The target was an NADPH-dependent FMN reductase-like domain-containing protein: MEQLAQAVRDVFTLPELDGVTLVEKPALEATTEDVLSADAYILGTTANFGYISGALKHFFDTTYNDVREPTSGRPFSYFIHGGFDTTGAERAMEAITTGLGWKLVAQPVAFTGEVEESHTDAIAEAAGTVAATVM

The starting design was a 92-residue minibinder: RVILLVEADPGQSRESLEKRIRFLERAIRGRGGRDRESREILRIAERIRRGRDREEDYRILRRYLSRLPESEESLRAAASDLILYLEYRRRQ

A model of the two together, with the target as the first chain:
Amino acid sequence: MEQLAQAVRDVFTLPELDGVTLVEKPALEATTEDVLSADAYILGTTANFGYISGALKHFFDTTYNDVREPTSGRPFSYFIHGGFDTTGAERAMEAITTGLGWKLVAQPVAFTGEVEESHTDAIAEAAGTVAATVM
Amino acid sequence: RVILLVEADPGQSRESLEKRIRFLERAIRGRGGRDRESREILRIAERIRRGRDREEDYRILRRYLSRLPESEESLRAAASDLILYLEYRRRQ
């Protein structure tokens, strides 16, 4: 979702986060080198047929074995936007990232329906917390 | 550095479509994939790649997804992506 990604981008323009850079990659384009070189992760997905997006699943399938050990303990958070139910996508995200050993450092945002200001505010807060963790 | 990973729009480019088709193909072949149903899904994927898919192919993919066990996470995710691609294309 472009609105949600924009909320994250806007956080990294704040002067209090000077020195923390954001790299944005589509999940189908992200590589093991991208993951290994990052200090922290923010993951965005739709909830599709009770699961995460296929693009994000492909990303995890192609990178997991190469990155799990070297990136264990790195901070992350995530957001999920679904049409009517996000619970299956939430379970998948928790299971995969637990296997990776990534540390959830901000309350993730999962919601259905239209994007509202409360949702983008929550995403901005989570993104800001992740950024602050790696300052 | 913080990396933001966002999902790509399912229908925007030939490169994106090719990656999604390859994901489905690898998922099927990784489980053997020589049975009649798997061969039919691979033929549907090829028709989608070439722009020759039919309305029936969409229905077959939907039924295939509905029958997959929840444990087949990669195969379900890959099939879901192609279903969403076909739905996106209909709106164009």
């Amino acid at each position: 979702m472009e609105q949600l990604a924009q909320a994250v981008r806007d956080v990294f323009t704040l002067p209090e986060l000077d020195g923390v850079t954001l790299v944005e990659k589509p999940a189908l384009e992200a590589t093991t080198e991208d993951v290994l070189s990052a200090d922290a992760y923010i993951l965005g997905t739709t909830a599709n047929f009770g699961y995460i997006s296929g693009a994000l699943k492909h990303f995890f399938d192609t990178t997991y074995n190469d990155v799990r050990e070297p990136t264990s303990g790195r901070p992350f958070s995530y957001f999920i936007h679904g049409g009517f139910d996000t619970t299956g996508a939430e379970r998948a995200m928790e299971a995969i990232t637990t296997g990776l050993g990534w540390k959830l450092v901000a309350q993730p945002v999962a919601f259905t329906g239209e994007v509202e200001e409360s949702h983008t505010d929550a995403i901005a807060e989570a993104a800001g917390t992740v950024a602050a963790t790696v300052m | 550095r913080v990396i933001l990973l966002v999902e790509a729009d399912p229908g925007q480019s030939r490169e994106s479509l090719e990656k999604r088709i390859r994901f489905l193909e690898r998922a099927i072949r990784g489980r053997g994939g020589r049975d009649r149903e798997s061969r039919e899904i691979l033929r549907i994927a090829e028709r989608i790649r070439r722009g020759r898919d039919r309305e029936e192919d969409y229905r077959i993919l939907r039924r295939y997804l509905s029958r997959l066990p929840e444990s087949e996470e990669s195969l379900r995710a890959a099939a879901s992506d192609l279903i969403l691609y076909l739905e996106y294309r209909r709106r164009q």

The binder's first strand paired with two target strands, around Val23 and Ile42, while its helices met target Leu28 and the surface from Asn48 to Asp61. All structures and binding effects here were computed, not measured. Swaps were made in the binder and carried forward only where stated.

## Round 1

Leucine 5 to glutamate was paired with phenylalanine 23 to leucine. Leu5 had touched target Ala30, Leu43 and Phe59, and Phe23 target Gly54, Lys57 and His58. Predicted binding was worse than for the running best. The binder shifted, placing Glu5 near target Glu24, where like charges may have repelled.

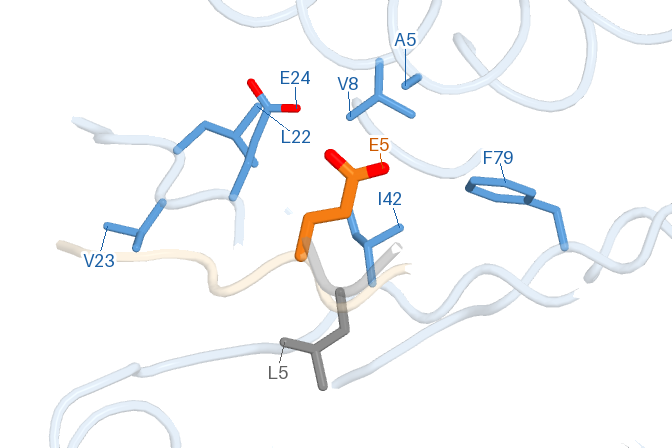
Leucine 5 (gray) to glutamate (orange), with target Val8, Glu24 and Ile42 (blue). Only one of the repeated predictions is pictured each time, with dashes for its possible hydrogen bonds; the discussion ignores those that don't recur across predictions.

## Round 2

Arginine 1 to asparagine accompanied arginine 20 to tyrosine. Arg1 had hydrogen-bonded to target Asp39, and Arg20 had touched target Leu28. The mutant was expected to bind far less avidly. Tyr20 kept its neighbor, but Asn1 paired with target Thr21 instead. Neither swap could be blamed alone.

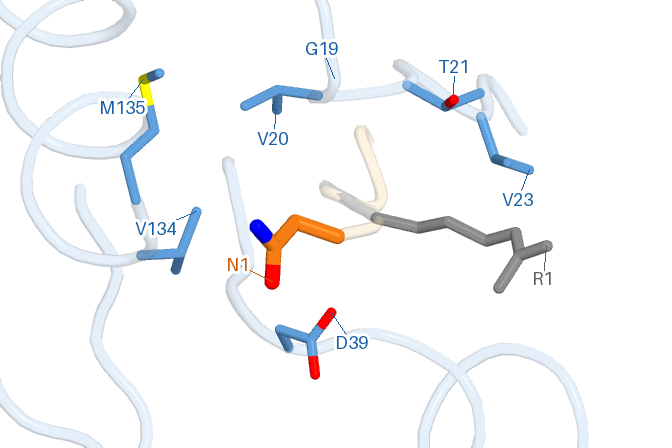
Arginine 1 to asparagine, with target Thr21, Asp39 and Val134.

## Round 3

Alanine 8 to methionine and arginine 62 to lysine replaced residues that only grazed the target. In the model, the pair seemed to hurt binding greatly. Neither new side chain made steady contact, leaving the loss unexplained.

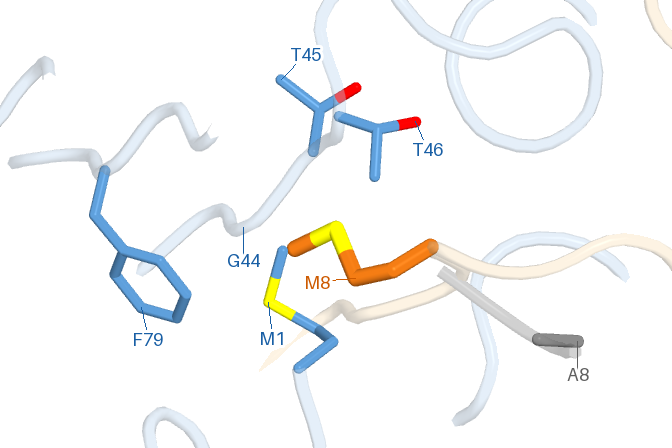
Alanine 8 to methionine, the old binder overlaid on the new pose, with target Gly44 and Thr45.

## Round 4

Leucine 5 to phenylalanine changed a residue lying against target Ala30, Leu43 and Phe59. Predicted binding rose sharply, and this became the running best. The strand slid by one residue, seating Phe5 among target Ala5, Val8, Leu22, Glu24, Ile42 and Phe79. The ring probably filled this largely hydrophobic pocket better than its previous occupant, binder Leu4.

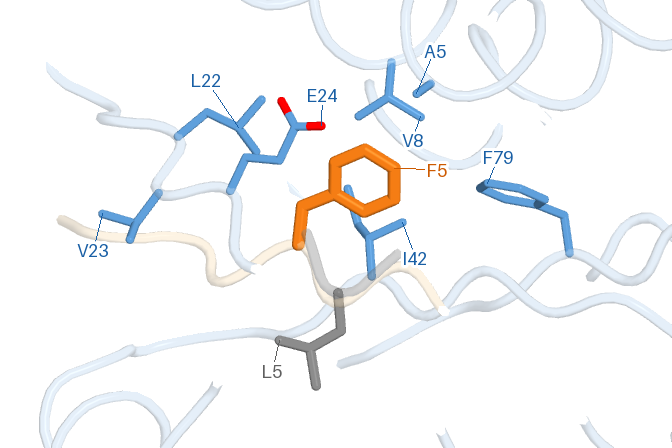
Leucine 5 to phenylalanine, with target Val8, Leu22, Ile42 and Phe79.

## Round 5

Alanine 8 to proline altered a residue now sharing a backbone hydrogen bond with target Gly44. The modelled interaction lost much of its strength. Pro8 only brushed target Pro26, and binder Arg1 returned to its starting contacts. Proline lacks an amide hydrogen, which may have unsettled the new strand pairing in this sequence.

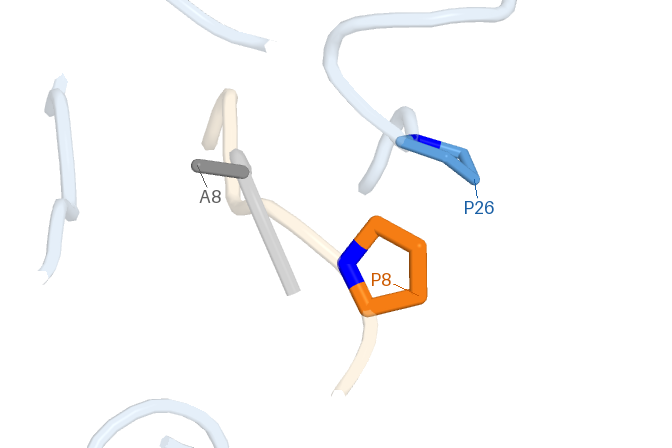
Alanine 8 to proline, the old binder overlaid on the new pose, with target Pro26.

## Round 6

Glutamate 7 to proline came with phenylalanine 23 to tyrosine. Glu7 had sat near target Glu24, and Phe23 against target Gly54, Lys57 and His58. Predicted affinity rose above the running best, and both swaps were kept. Pro7 packed against target Glu24 and Pro26, while Tyr23 added a hydrogen bond to target Asp61. That bond, relief of charge repulsion, or both may have helped.

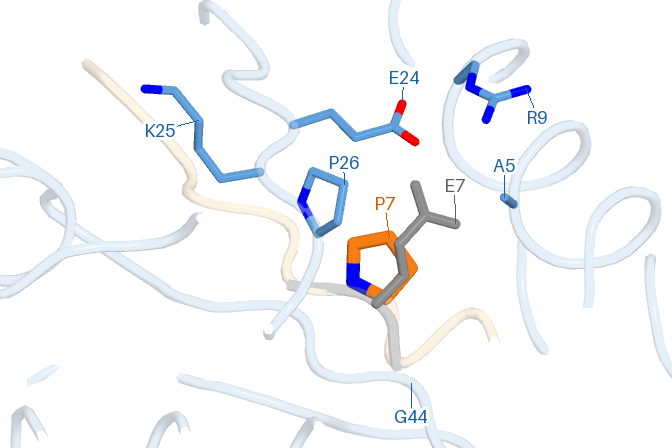
Glutamate 7 to proline, with target Glu24, Lys25 and Pro26.

## Round 7

Lysine 19 to valine replaced a side chain hydrogen-bonded to the backbone of target Leu28. Computed binding was judged worse. Val19 touched target Leu28 and His58, but this packing apparently did not repay the lost bond.

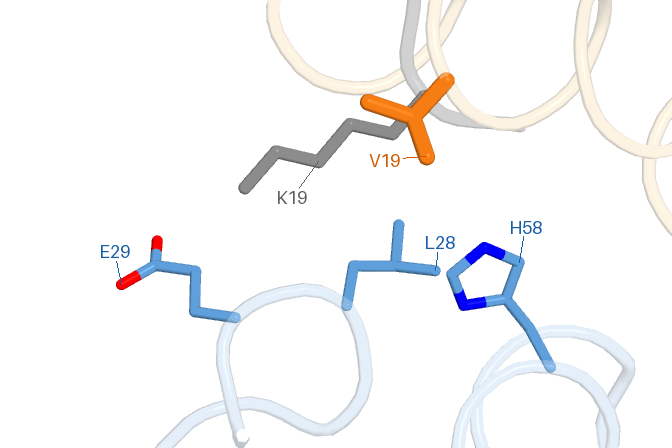
Lysine 19 to valine, with target Leu28, Glu29 and His58.

## Round 8

Leucine 65 to tyrosine joined arginine 76 to tyrosine. Leu65 had rested on target Phe49, which binder Arg76 scarcely reached. The mutant was expected to bind far less tightly. Tyr65 kept that contact, while Tyr76 bonded to the target's Phe49 backbone and touched its Tyr51. These contacts did not explain the decline.

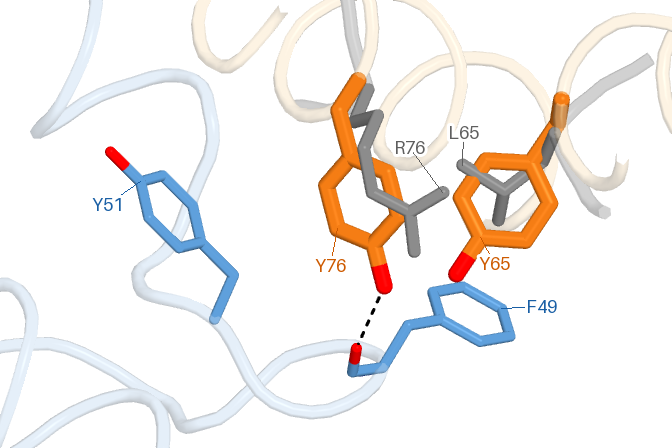
Arginine 76 to tyrosine and leucine 65 to tyrosine, with target Phe49 and Tyr51.

## Round 9

Proline 7 to histidine changed the loop residue against target Glu24 and Pro26. The prediction suggested that this hurt binding. His7 kept both neighbors and hydrogen-bonded to target Glu24, so the cost may have lain in losing proline's rigidity.

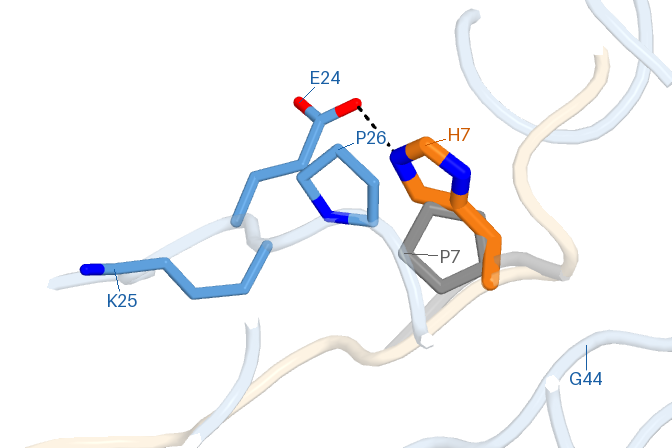
Proline 7 to histidine, with target Glu24, Lys25 and Pro26.

## Round 10

Leucine 4 to tyrosine was combined with leucine 84 to phenylalanine. Leu4's neighbors had included target Val23, Val35 and Tyr41, and Leu84's were target Asn48 and Phe49. Predicted binding fell steeply. Tyr4 reached target Phe59 but left Val35, and Phe84 lost target Phe49. Either ring may have been too bulky.

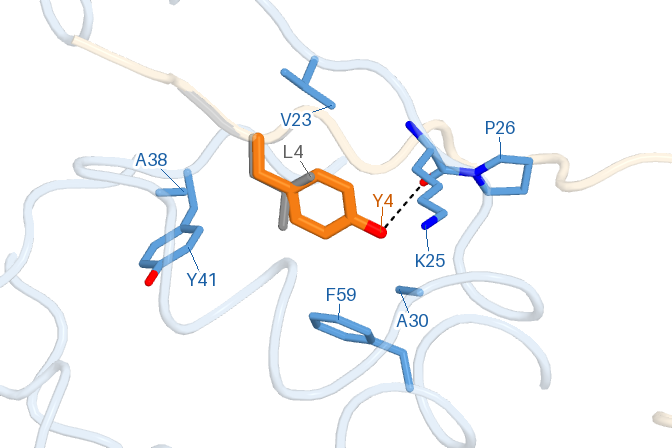
Leucine 4 to tyrosine, with target Lys25, Tyr41 and Phe59.

## Round 11

Phenylalanine 5 to serine replaced the ring in the pocket by target Val8 and Phe79. The modelled interaction lost strength. Ser5 reverted to backbone pairing with target Ile42 and Gly44, probably being too small and polar to hold the pocket.

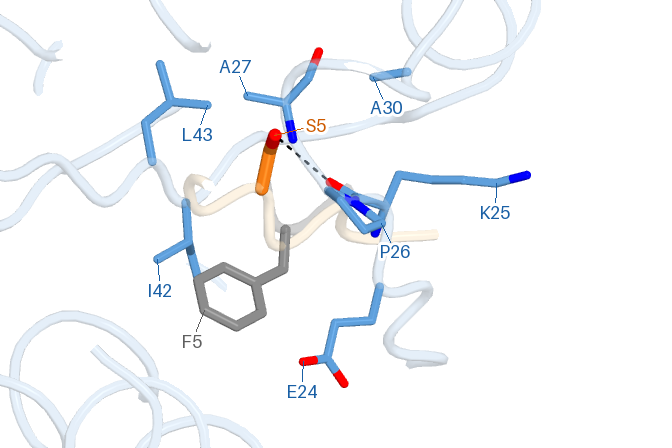
Phenylalanine 5 to serine, with target Lys25, Ala27 and Ile42.

## Round 12

Phenylalanine 5 to isoleucine exchanged the same pocket residue for a branched aliphatic one. Predicted affinity sank below the running best. The strand slid back, putting Ile5 against target Ala27, Ala30, Leu43 and Phe59. Hydrophobicity alone seemed insufficient to keep the newer register.

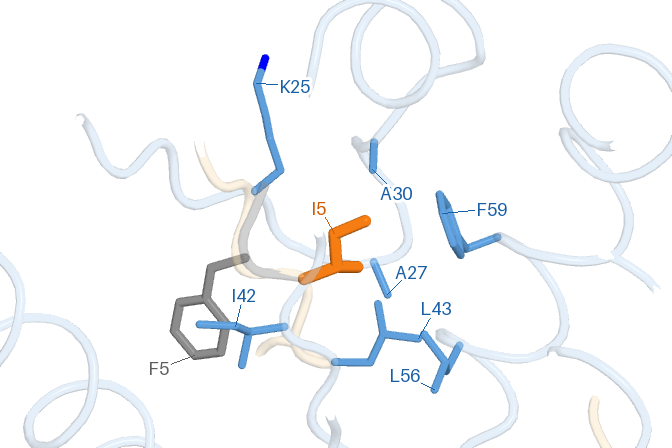
Phenylalanine 5 to isoleucine, with target Ala30, Leu43 and Phe59.

## Round 13

Phenylalanine 5 to leucine came with leucine 84 to alanine, changing the pocket residue and a contact with target Asn48 and Phe49. Computed binding was judged far worse. The binder could not be placed reliably, so lost packing at both sites remained only a plausible explanation.

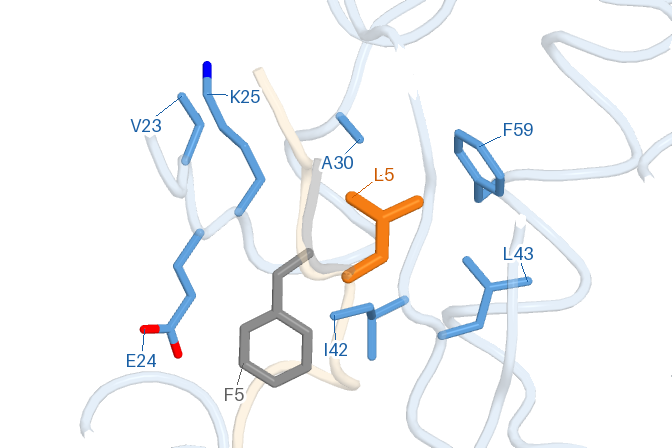
Phenylalanine 5 to leucine, with target Val23, Ile42 and Phe59.

## Round 14

Alanine 8 to proline was paired with glutamine 12 to phenylalanine. Ala8 had contacted target Gly44, Thr45 and Leu56, while binder Gln12 had no steady partner. The mutant was expected to bind more avidly, and both swaps were kept. Pro8 packed against target Gly44 and Phe79, binder Asp9 reached target Ala55, and binder Phe12 made no lasting contact. The contrast with round 5 could reflect Phe12 or the swaps adopted since, particularly neighboring Pro7.

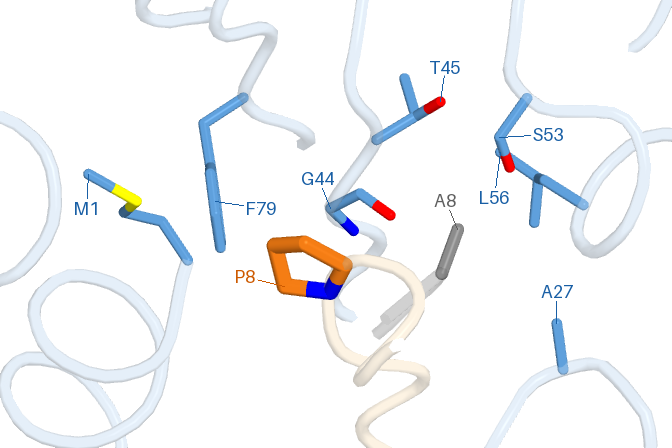
Alanine 8 to proline, with target Gly44, Thr45 and Phe79.

## Round 15

Arginine 76 to alanine accompanied alanine 77 to glycine. Arg76 had grazed target Phe49, and Ala77 had nestled against target Tyr51 and Lys57. In the model, the pair seemed to hurt binding badly. Ala76 made no steady contact, and Gly77 only skimmed target Gly54. Lost packing and a looser helix were possible causes.

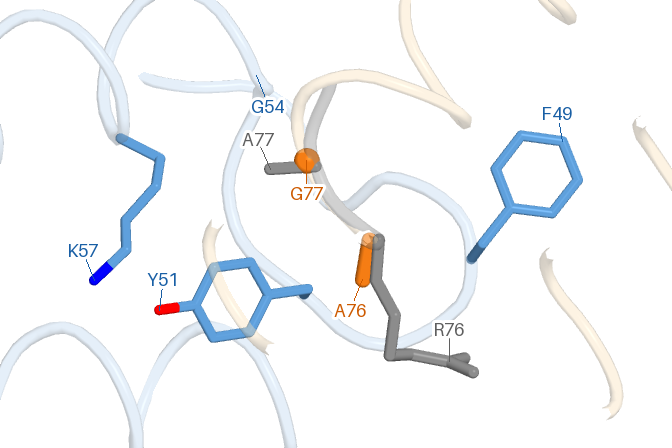
Alanine 77 to glycine and arginine 76 to alanine, with target Phe49, Tyr51 and Lys57.

## Round 16

Phenylalanine 5 to isoleucine was tried on the updated running best, where Phe5 still lay by target Val8 and Phe79. Predicted binding fell sharply. Ile5 again moved to target Leu43 and Phe59, suggesting that the register still depended on the ring.

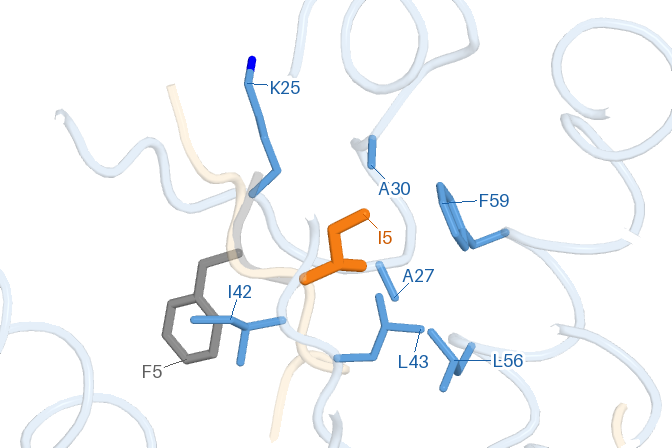
Phenylalanine 5 to isoleucine, with target Ala27, Leu43 and Phe59.

## Round 17

Isoleucine 3 to tyrosine changed a residue enclosed by target Phe12, Leu22, Ile42, Val130 and Val134, among others. The modelled interaction weakened greatly. The strand shifted, and Tyr3 lay on the sheet's other face, hydrogen-bonded to target Ser37. The hydrophobic cavity probably could not accommodate a longer, polar-tipped side chain.

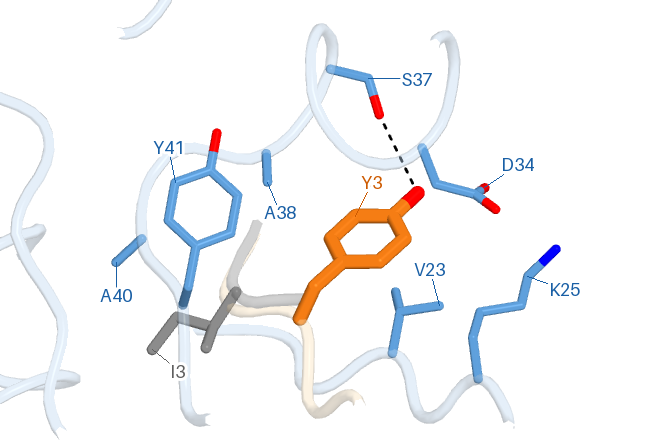
Isoleucine 3 to tyrosine, with target Val23, Asp34 and Ser37.

## Round 18

Serine 80 to tyrosine joined glutamate 87 to isoleucine. Both old residues had touched target Phe49, binder Glu87 only faintly. Predicted affinity sank far below the running best. Tyr80 covered target Asn48 and Phe49, while binder Ile83 lost its contact there and Ile87 found none. Crowding may have contributed.

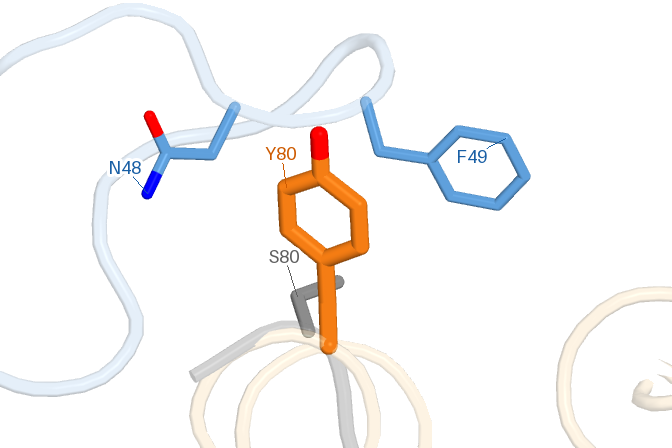
Serine 80 to tyrosine, with target Asn48 and Phe49.

## Round 19

Glutamate 73 to isoleucine came with serine 80 to asparagine. Glu73 had formed a salt bridge with target Lys57, and Ser80 had touched target Phe49. Computed binding was judged far worse. Asn80 hydrogen-bonded to the target backbone at Asn48 and Tyr51, but the salt bridge vanished and binder Ala77 and Leu84 lost packing. These losses probably outweighed the new bonds.

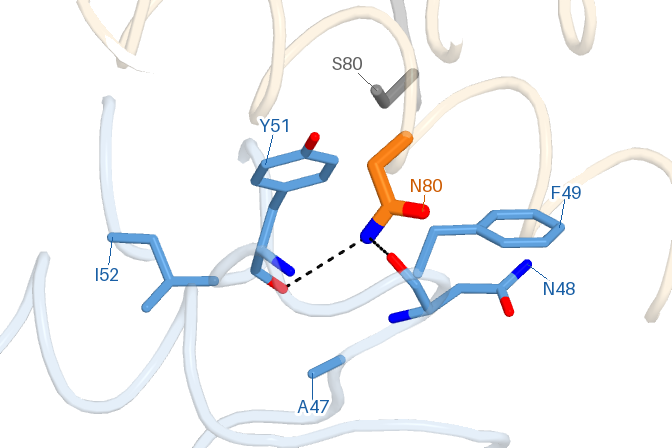
Serine 80 to asparagine, with target Asn48, Phe49 and Tyr51.

## The final design

The best design came from round 14 and carried Phe5, Pro7, Pro8, Phe12 and Tyr23: RVILFVPPDPGFSRESLEKRIRYLERAIRGRGGRDRESREILRIAERIRRGRDREEDYRILRRYLSRLPESEESLRAAASDLILYLEYRRRQ

It was predicted to bind far better than the start, with a confidently modelled interface.

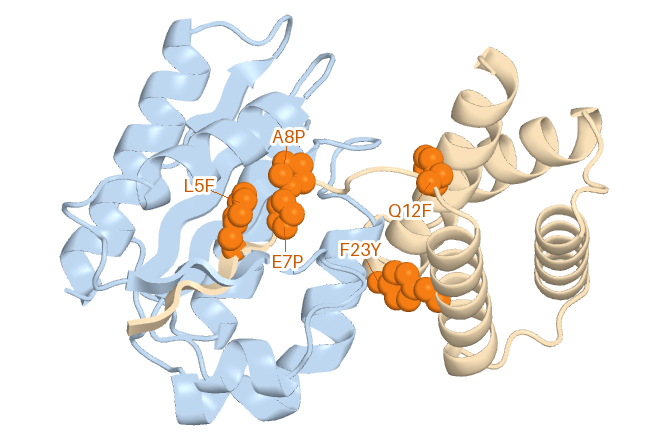
The final complex, with the target pale blue, the binder pale orange and the changed side chains as orange spheres.

## What the predictions favored

The predictions favored a hydrophobic binder strand paired between two target strands, with Phe5 in the pocket by target Val8 and Phe79, aliphatic Ile3 by target Phe12, and binder Leu4 and Val6 on the opposite face. Prolines suited binder positions 7 and 8, although each was adopted alongside another swap.

On the binder's helices, the preferred design kept polar links from Lys19 to the backbone of target Leu28, Tyr23 to target Asp61, and Glu73 to target Lys57. Small Ala77 and Ser80 and aliphatic Leu65, Ile83 and Leu84 covered the target's Phe49 and Tyr51 patch.

The predictions disfavored smaller or acidic residues at binder position 5, tyrosine at 3, histidine at 7 and valine at 19. Paired swaps also argued, less directly, against glycine at 77, removing the charge at 73, and adding aromatic bulk around target Phe49.